Substitutions in a minibinder against a Chromobacterium DUF3887 protein

The target was a DUF3887 domain-containing protein from Chromobacterium.

Target sequence: MPKPIAAILLILAFHSSAQANDNIAPNADSGLNSYFIRGDEAPYEEVERRFIDAAKNAQEDELIKLMSPLTRRDSSENEMKTFIASMKEYFSDYASDLKCKSIVPNKDEYGNVGFFFFNAFRTSNGSGRAYVMALVKENKQIYVATVFRKFVNQYHARCRGQL

Starting binder sequence: MKLSYELRGKVRAVKSYLIYIADKIDSFSDDEVRRRLAEFADWVDGLTVEVDGRTITARLLPDPDDPSGAVVIVVRKLPDGKISVSERRER

The predicted pose of the binder on its target:
Amino acid sequence: MPKPIAAILLILAFHSSAQANDNIAPNADSGLNSYFIRGDEAPYEEVERRFIDAAKNAQEDELIKLMSPLTRRDSSENEMKTFIASMKEYFSDYASDLKCKSIVPNKDEYGNVGFFFFNAFRTSNGSGRAYVMALVKENKQIYVATVFRKFVNQYHARCRGQL
Amino acid sequence: MKLSYELRGKVRAVKSYLIYIADKIDSFSDDEVRRRLAEFADWVDGLTVEVDGRTITARLLPDPDDPSGAVVIVVRKLPDGKISVSERRER
């Protein structure tokens, strides 16, 4: 029986074959998964794909649409453009997926539910890049709160069999 | 220090991950807590994380190459099961 208190920060949990288990570590997180309906991650995966596609294709207006309003709230236009430029550069060379995605559901300090996607991709010259995309639902829409970029190889080593 | 979109998002995401671990701190072994926190800290340049009992302390450097101005985040699972979160800036 999952621990309802452990599955909910301050909100009542009141909380593949199991097919969701391939995208969420199937062994360790069953308690948290008990208040997410299977498949809840799919709309977040759609936003992940839209963000990467927008970055690859230098679609700045689409990137802005996908950026979290809460994270943007006190950022200047120039600070946002700096982030957008870094995302365009980081994903510009995206060639193919690697099969090493790890998904962690979470809830932020405001009670917004979300997912961290730990993921990696192969660049056009054959190297790998990794990231954590922090996705969050705000006002019934899913946004990217931030992207941690990993240039150094520890997550890459976990994907190493695919490079 | 002025907060960029990227730094603001990093602080928010660190809080969220620590809240996630704190929520599960009674369900995970000590080794699993440490392993998960170490893995996360490896992903985030300029982040160090310590755990002591049910208290998780993170220090995030806004610039990994500048030792000044760390953001210190403390997340603690309280005896009643609620999770406290605080943030302060070091000089």

Every structure and binding outcome here was predicted from a model of the interface, and none was measured.

Trial 1. Y5F+E39I left predicted binding about level with the parent, the best design so far and here the starting sequence. Binder Tyr5, on helix 1, had hydrogen-bonded to the backbone of target Ser68, Val144 and Ala145. Lacking the hydroxyl, Phe5 lost those bonds but still packed against target Thr71, Ser75, Met80 and Phe83. On binder helix 2, Ile39 gave up Glu39's salt bridge to target Arg158. Either these polar contacts mattered little or new contacts in the shifted pose offset their loss. The parent was kept.

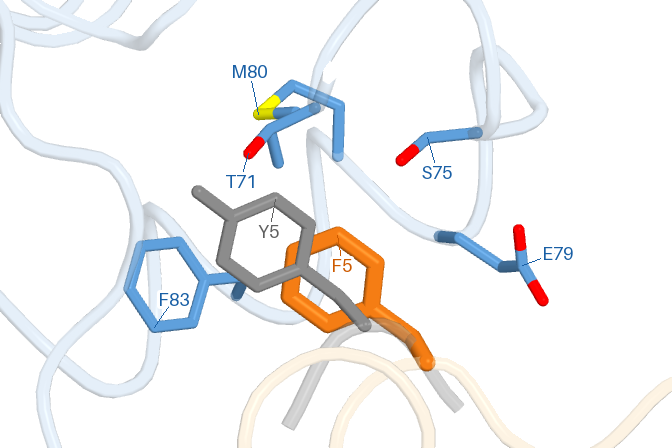
Y5F near target Thr71, Met80 and Phe83, with the old binder laid onto the new pose, the old side chain gray, the new one orange and target residues blue. Only one of the repeated predictions is pictured each time, with dashes for its possible hydrogen bonds; only those that persist from model to model count as bonds in the text.

Trial 2. E6D+S16E was predicted to diminish binding sharply and was discarded. On helix 1, binder Asp6 preserved Glu6's contact with target Phe83 and its salt bridge to Arg149. Binder Ser16 had rested against target Asp108, whereas Glu16, which also reached target Lys107 and Phe116, placed a negative charge beside that aspartate. Repulsion was a plausible cause, although the shorter side chain at position 6 may have contributed.

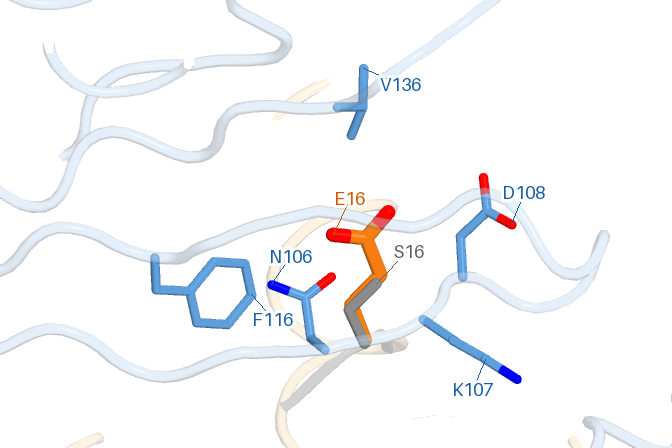
S16E near target Lys107, Asp108 and Phe116, with the old binder overlaid on the new pose.

Trial 3. The R12D+R36K variant was expected to be a weaker binder, so the parent stayed. Binder Arg12, midway along helix 1, had formed salt bridges with target Asp108 and Glu138, hydrogen bonds with Ser68 and Thr71, and a contact with Leu70. Asp12 only grazed target Phe116, and the binder adopted a different pose. Neither residue at binder position 36 held a steady contact, which pointed to the charge reversal facing an acidic patch.

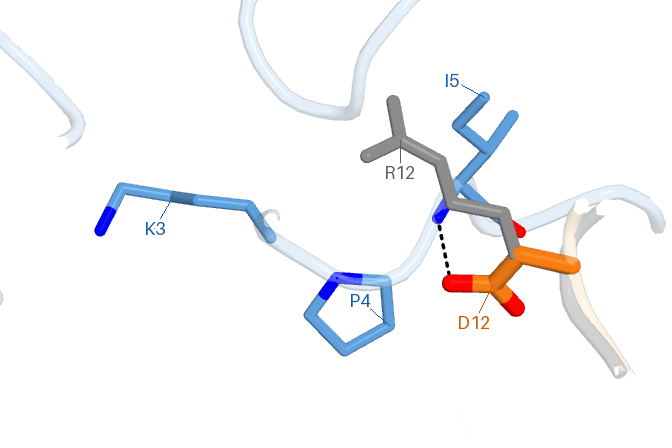
R12D with target Lys3, Pro4 and Ile5, the old binder superimposed on the new pose.

Trial 4. R12A+I19Y was predicted to diminish binding and was dropped. Binder Ala12, short and uncharged, retained none of the arginine's contacts. Farther along helix 1, Tyr19 lay against target Lys107, Asp108 and Glu109, where Ile19 had met only Glu109. The broader packing apparently could not replace the lost polar network.

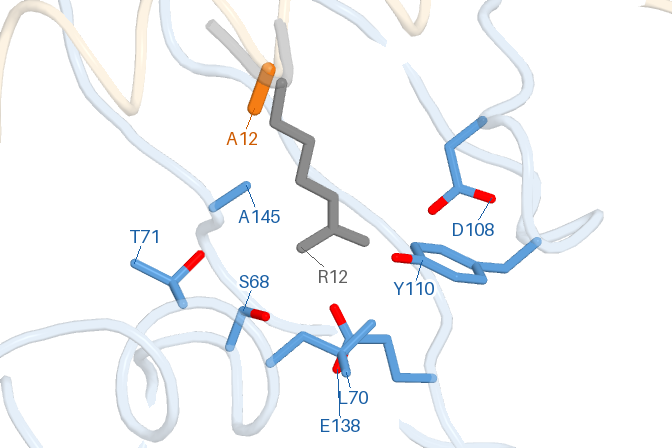
R12A near target Ser68, Thr71, Asp108 and Glu138.

Trial 5. With R8Y+K82M, the design was expected to be a weaker binder and was not retained. Binder Tyr8, on helix 1, touched target Thr71 and Asp74 as Arg8 had. On binder strand 4, Met82 merely brushed target Leu12, while Lys82 had made no steady contact. The contacts did not explain the result, though removing a positive charge near target Asp74 may have mattered.

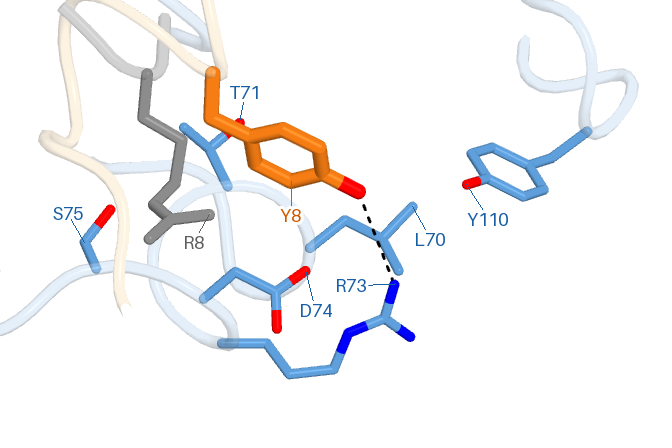
R8Y beside target Thr71, Asp74 and Ser75.

Trial 6. R12K+K15S was predicted to diminish binding, leaving the parent in place. Binder Lys12 kept the positive charge but traded Arg12's network for a marginal contact with target Glu109. A helical turn away, Ser15 lost Lys15's salt bridge to that same glutamate. Arginine's branched guanidinium group can engage more partners than a lysine amine, which may have been important, but the two losses could not be separated.

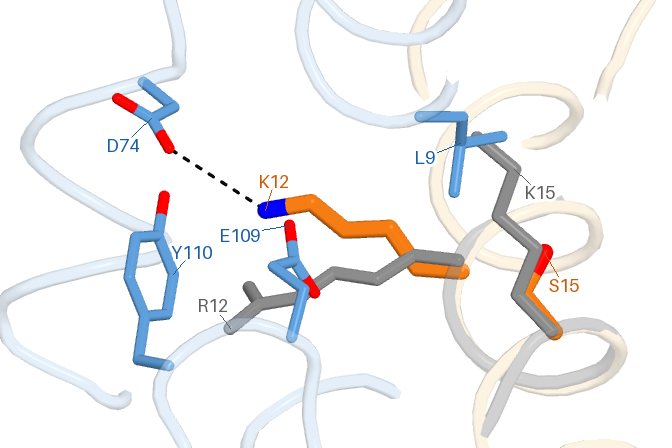
R12K+K15S near target Asp74, Glu109 and Tyr110, with the old binder overlaid on the new pose.

Trial 7. S27D+E39D made no appreciable difference to predicted binding and was not carried forward. Binder position 27, on helix 1, had no stable target contact before or after. Binder Asp39 exchanged the salt bridge with target Arg158 for a hydrogen bond to His156. As in trial 1, that bridge appeared replaceable.

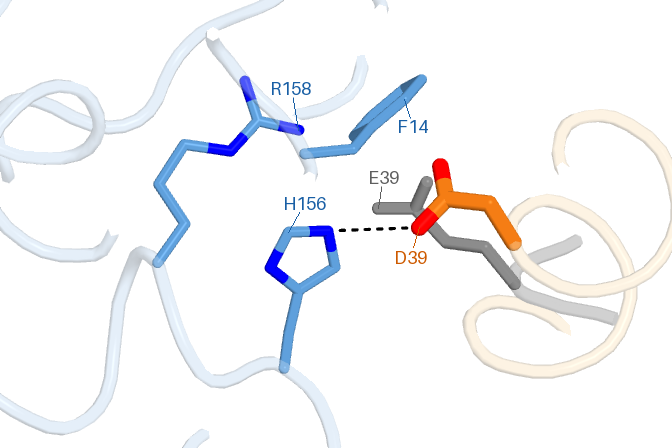
E39D near target His156 and Arg158.

Trial 8. R36Y+F40W was predicted to boost binding, and this variant became the parent. On binder helix 2, Tyr36 met target Ile8, where Arg36 had lacked a steady partner. Binder Phe40 had only skimmed target Phe116 and Phe118, while the larger Trp40 packed against Leu9 and Phe116. The pose shifted, adding hydrogen bonds from binder Leu3, Glu6 and Ser16 to target Ser76, Thr146 and Asn106, respectively. Better burial of nonpolar surface probably helped, though neither substitution was tested alone.

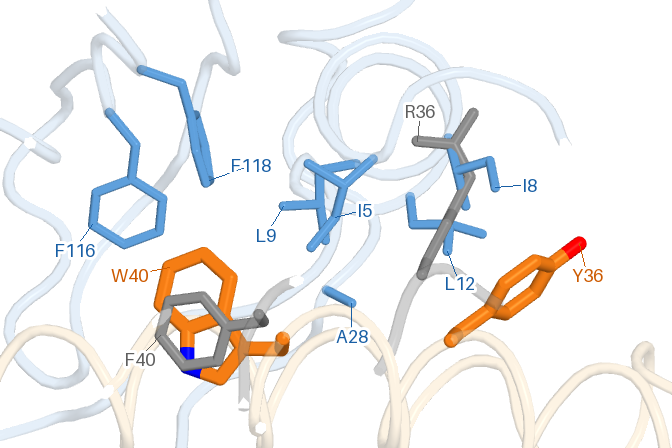
R36Y+F40W among target Ile8, Leu9, Phe116 and Phe118.

Trial 9. R8H+K24R was expected to give a weaker binder than the new parent and was set aside. Binder His8 stayed against target Thr71 and hydrogen-bonded to its backbone, but lost Arg8's contact with target Asp74. Binder position 24, on helix 1, remained without a steady partner. Together with trial 5, this suggested that a long, positively charged side chain suited position 8 better than a ring.

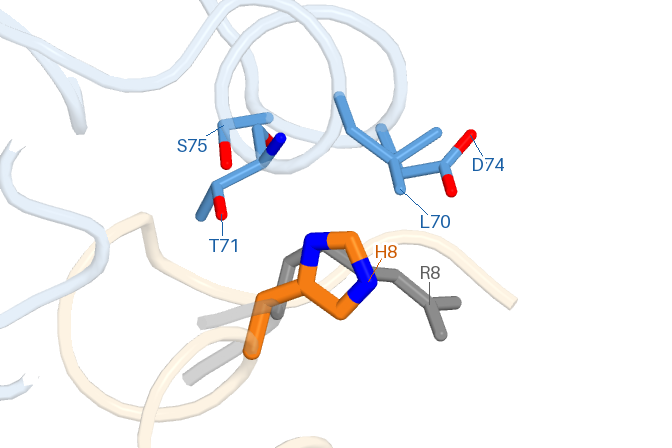
R8H beside target Thr71 and Asp74.

Trial 10. K2E+K10R was predicted to diminish binding, and the parent stood. In the binder's N-terminal loop, Lys2 had hydrogen-bonded to the backbone of target Arg73 and touched Ser75. Glu2 lost both contacts and sat close to the like charge of target Glu79. Binder Arg10 leaned on target Phe148 just as Lys10 had, making the charge reversal at position 2 the likelier cause.

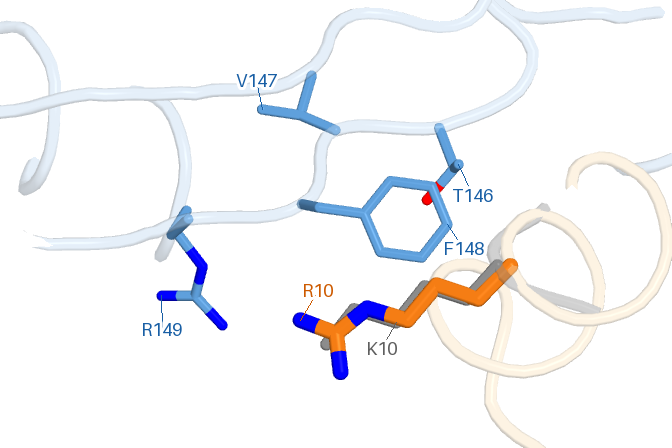
K10R near target Thr146, Phe148 and Arg149.

Trial 11. The E6L+D23T variant was expected to be a much weaker binder and was discarded. Binder Glu6 had linked target Phe83, Thr146 and Arg149 through packing, a backbone hydrogen bond and a salt bridge, respectively. Leu6 held none of these, and neighboring binder residues also lost contacts as the pose moved. Binder position 23 had no steady contact in either form, so losing the glutamate probably accounted for most of the decline.

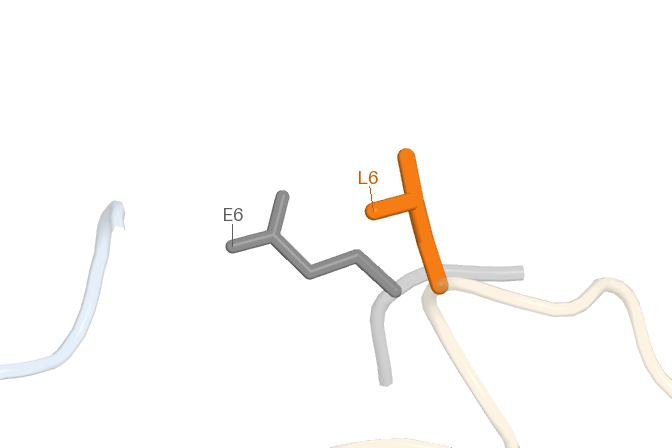
E6L with the old binder laid onto the new pose and no target residue near enough to draw.

Trial 12. R12T+E39L was predicted to diminish binding greatly and was not kept. Binder Thr12 lost all of Arg12's contacts, including the bridges to target Asp108 and Glu138. Binder Leu39 packed against target Ile24, whereas Glu39 in this parent had only brushed the target's N-terminal residues. A fourth replacement of Arg12 had thus accompanied a decline, strengthening the inference that it anchored helix 1.

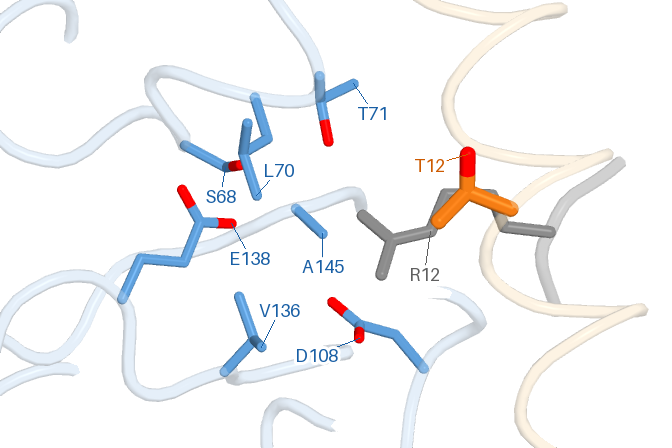
R12T near target Ser68, Thr71, Asp108 and Glu138.

Trial 13. With L3V+D45R, the design was expected to be a weaker binder, and the parent remained. Binder Val3 lost Leu3's backbone-to-backbone hydrogen bond with target Ser76 and scarcely reached Glu79. In the loop after binder helix 2, Asp45 had formed a salt bridge with target Lys150, which Arg45 only grazed. An acid was the natural partner for that lysine, but either substitution could have been responsible.

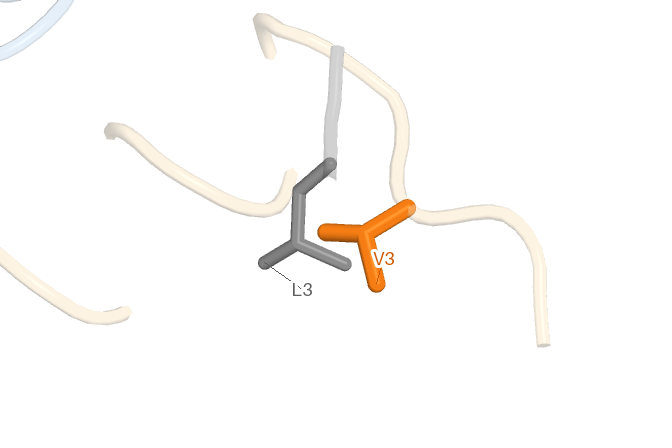
L3V, with no target residue close enough to be shown.

Trial 14. I19V+I83W was predicted to diminish binding and was dropped. Binder Val19, one carbon smaller than isoleucine, no longer held contact with target Glu109. On binder strand 4, neither Ile83 nor Trp83 engaged the target. The contacts offered only a thin explanation, and an effect of the bulky tryptophan on the binder's own fold could not be excluded.

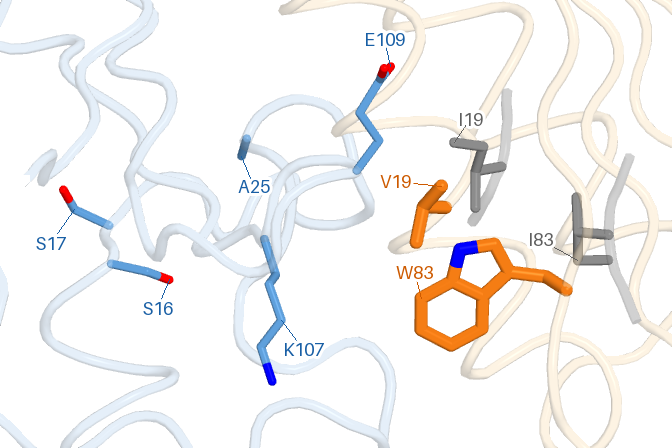
I19V+I83W with target Ser16, Ser17, Ala25, Lys107 and Glu109.

Trial 15. Y17F+E39F was expected to yield a stronger binder, and both substitutions entered the parent. On helix 1, binder Phe17 packed against target Phe116, where Tyr17 had met Leu9. Binder Phe39 replaced the glutamate's glancing contacts with packing against target Pro26 and Phe118. In the shifted pose, binder Val14 also reached target Phe148. Fuller nonpolar coverage of the phenylalanines on the target's strands was a reasonable explanation for the pair's effect.

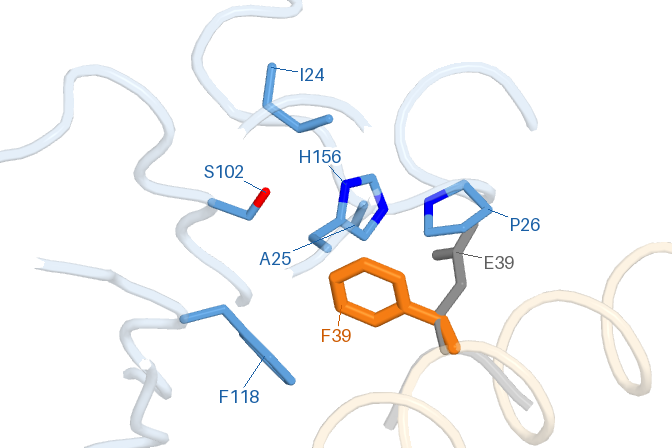
E39F near target Pro26, Ser102 and Phe118, with the old binder superimposed on the new pose.

Trial 16. S16W+K24E left predicted binding essentially unchanged, so the parent was retained. Binder Trp16 lost Ser16's hydrogen bond to target Asn106 but stayed against Asp108, reached Phe116 and Ala145, and hydrogen-bonded to Glu109. Binder Glu24 made faint new contact with target Tyr35. Losses elsewhere, including the contact of binder Val14 with target Phe148, may have balanced the gains. Position 16 evidently tolerated bulk, which supported charge over size as the difficulty with Glu16 in trial 2.

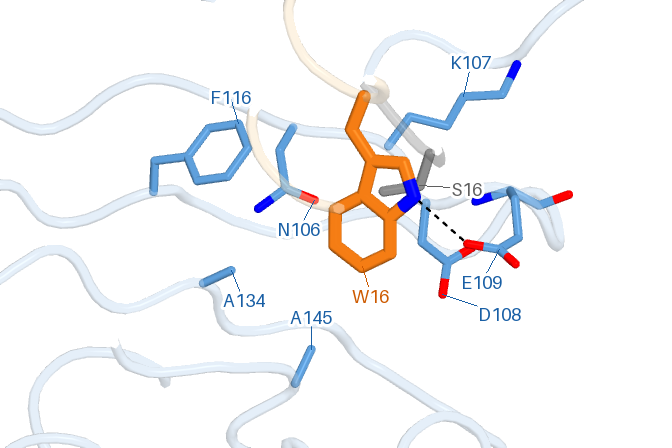
S16W among target Asn106, Asp108, Glu109 and Phe116.

Trial 17. Y5L+S16H was predicted to boost binding and was carried forward. Binder Leu5 kept Tyr5's contacts with target Ser75 and Phe83, left Met67, Thr71 and Arg72, and gained Glu79 and Met80. Binder His16 remained against target Asp108 and hydrogen-bonded to Glu109 in place of Asn106. As the pose shifted, binder Glu6 gained contacts with target Phe148 and the Arg149 backbone, and binder Arg8 formed a salt bridge with target Glu79. The smaller leucine may have let helix 1 settle differently while histidine supplied a donor to the acidic patch, but their shares were unresolved.

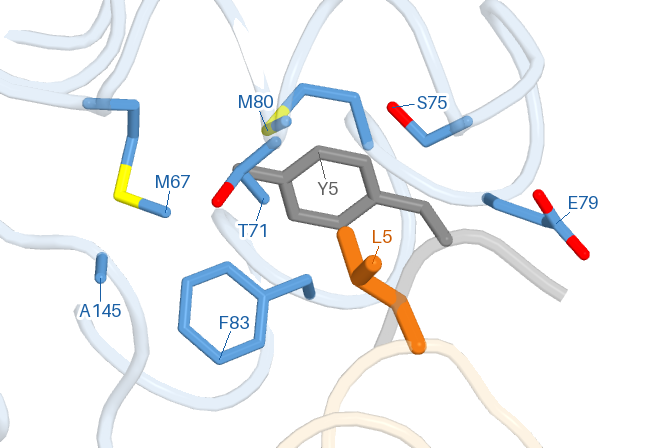
Y5L near target Ser75, Glu79, Met80 and Phe83, with the old binder overlaid on the new pose.

The best design overall came from trial 17 and carried Y5L+S16H+Y17F+R36Y+E39F+F40W. It was expected to be a much stronger binder than the starting design, and its interface was modeled with confidence.

Final binder sequence: MKLSLELRGKVRAVKHFLIYIADKIDSFSDDEVRRYLAFWADWVDGLTVEVDGRTITARLLPDPDDPSGAVVIVVRKLPDGKISVSERRER

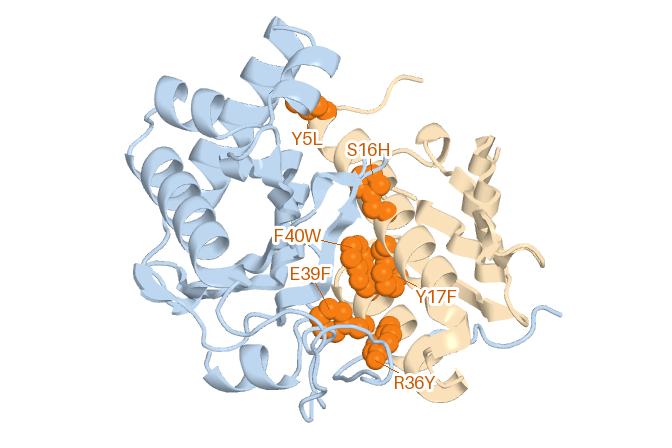
The whole final complex, with the target pale blue, the binder pale orange and side chains that differ from the start shown as orange spheres.

The predictions favored nonpolar, largely aromatic coverage of target Phe116, Phe118 and Phe148. In the final model, binder Phe39, Trp40 and Trp43 supplied the rings, with Lys10, Ala13 and Val44 packing against target Phe148. Binder Tyr36 met target Leu32, and binder Leu5 fitted against the target helix bearing Met80 and Phe83. Binder Phe17 no longer held a steady contact. Because substitutions came in pairs, these individual preferences remained inferences.

Around that core, the predictions favored complementary polar groups on the binder: Lys2 and Arg8 toward target Glu79, Arg12 and a hydrogen-bond donor such as His16 toward target Asp108 and Glu109, Glu6 toward target Arg149, and Asp45 toward target Lys150. They argued against replacing binder Arg12 or Glu6, even with a residue of the same charge, and against a ring at position 8, an acid at position 2 or 16, or a positive charge at position 45.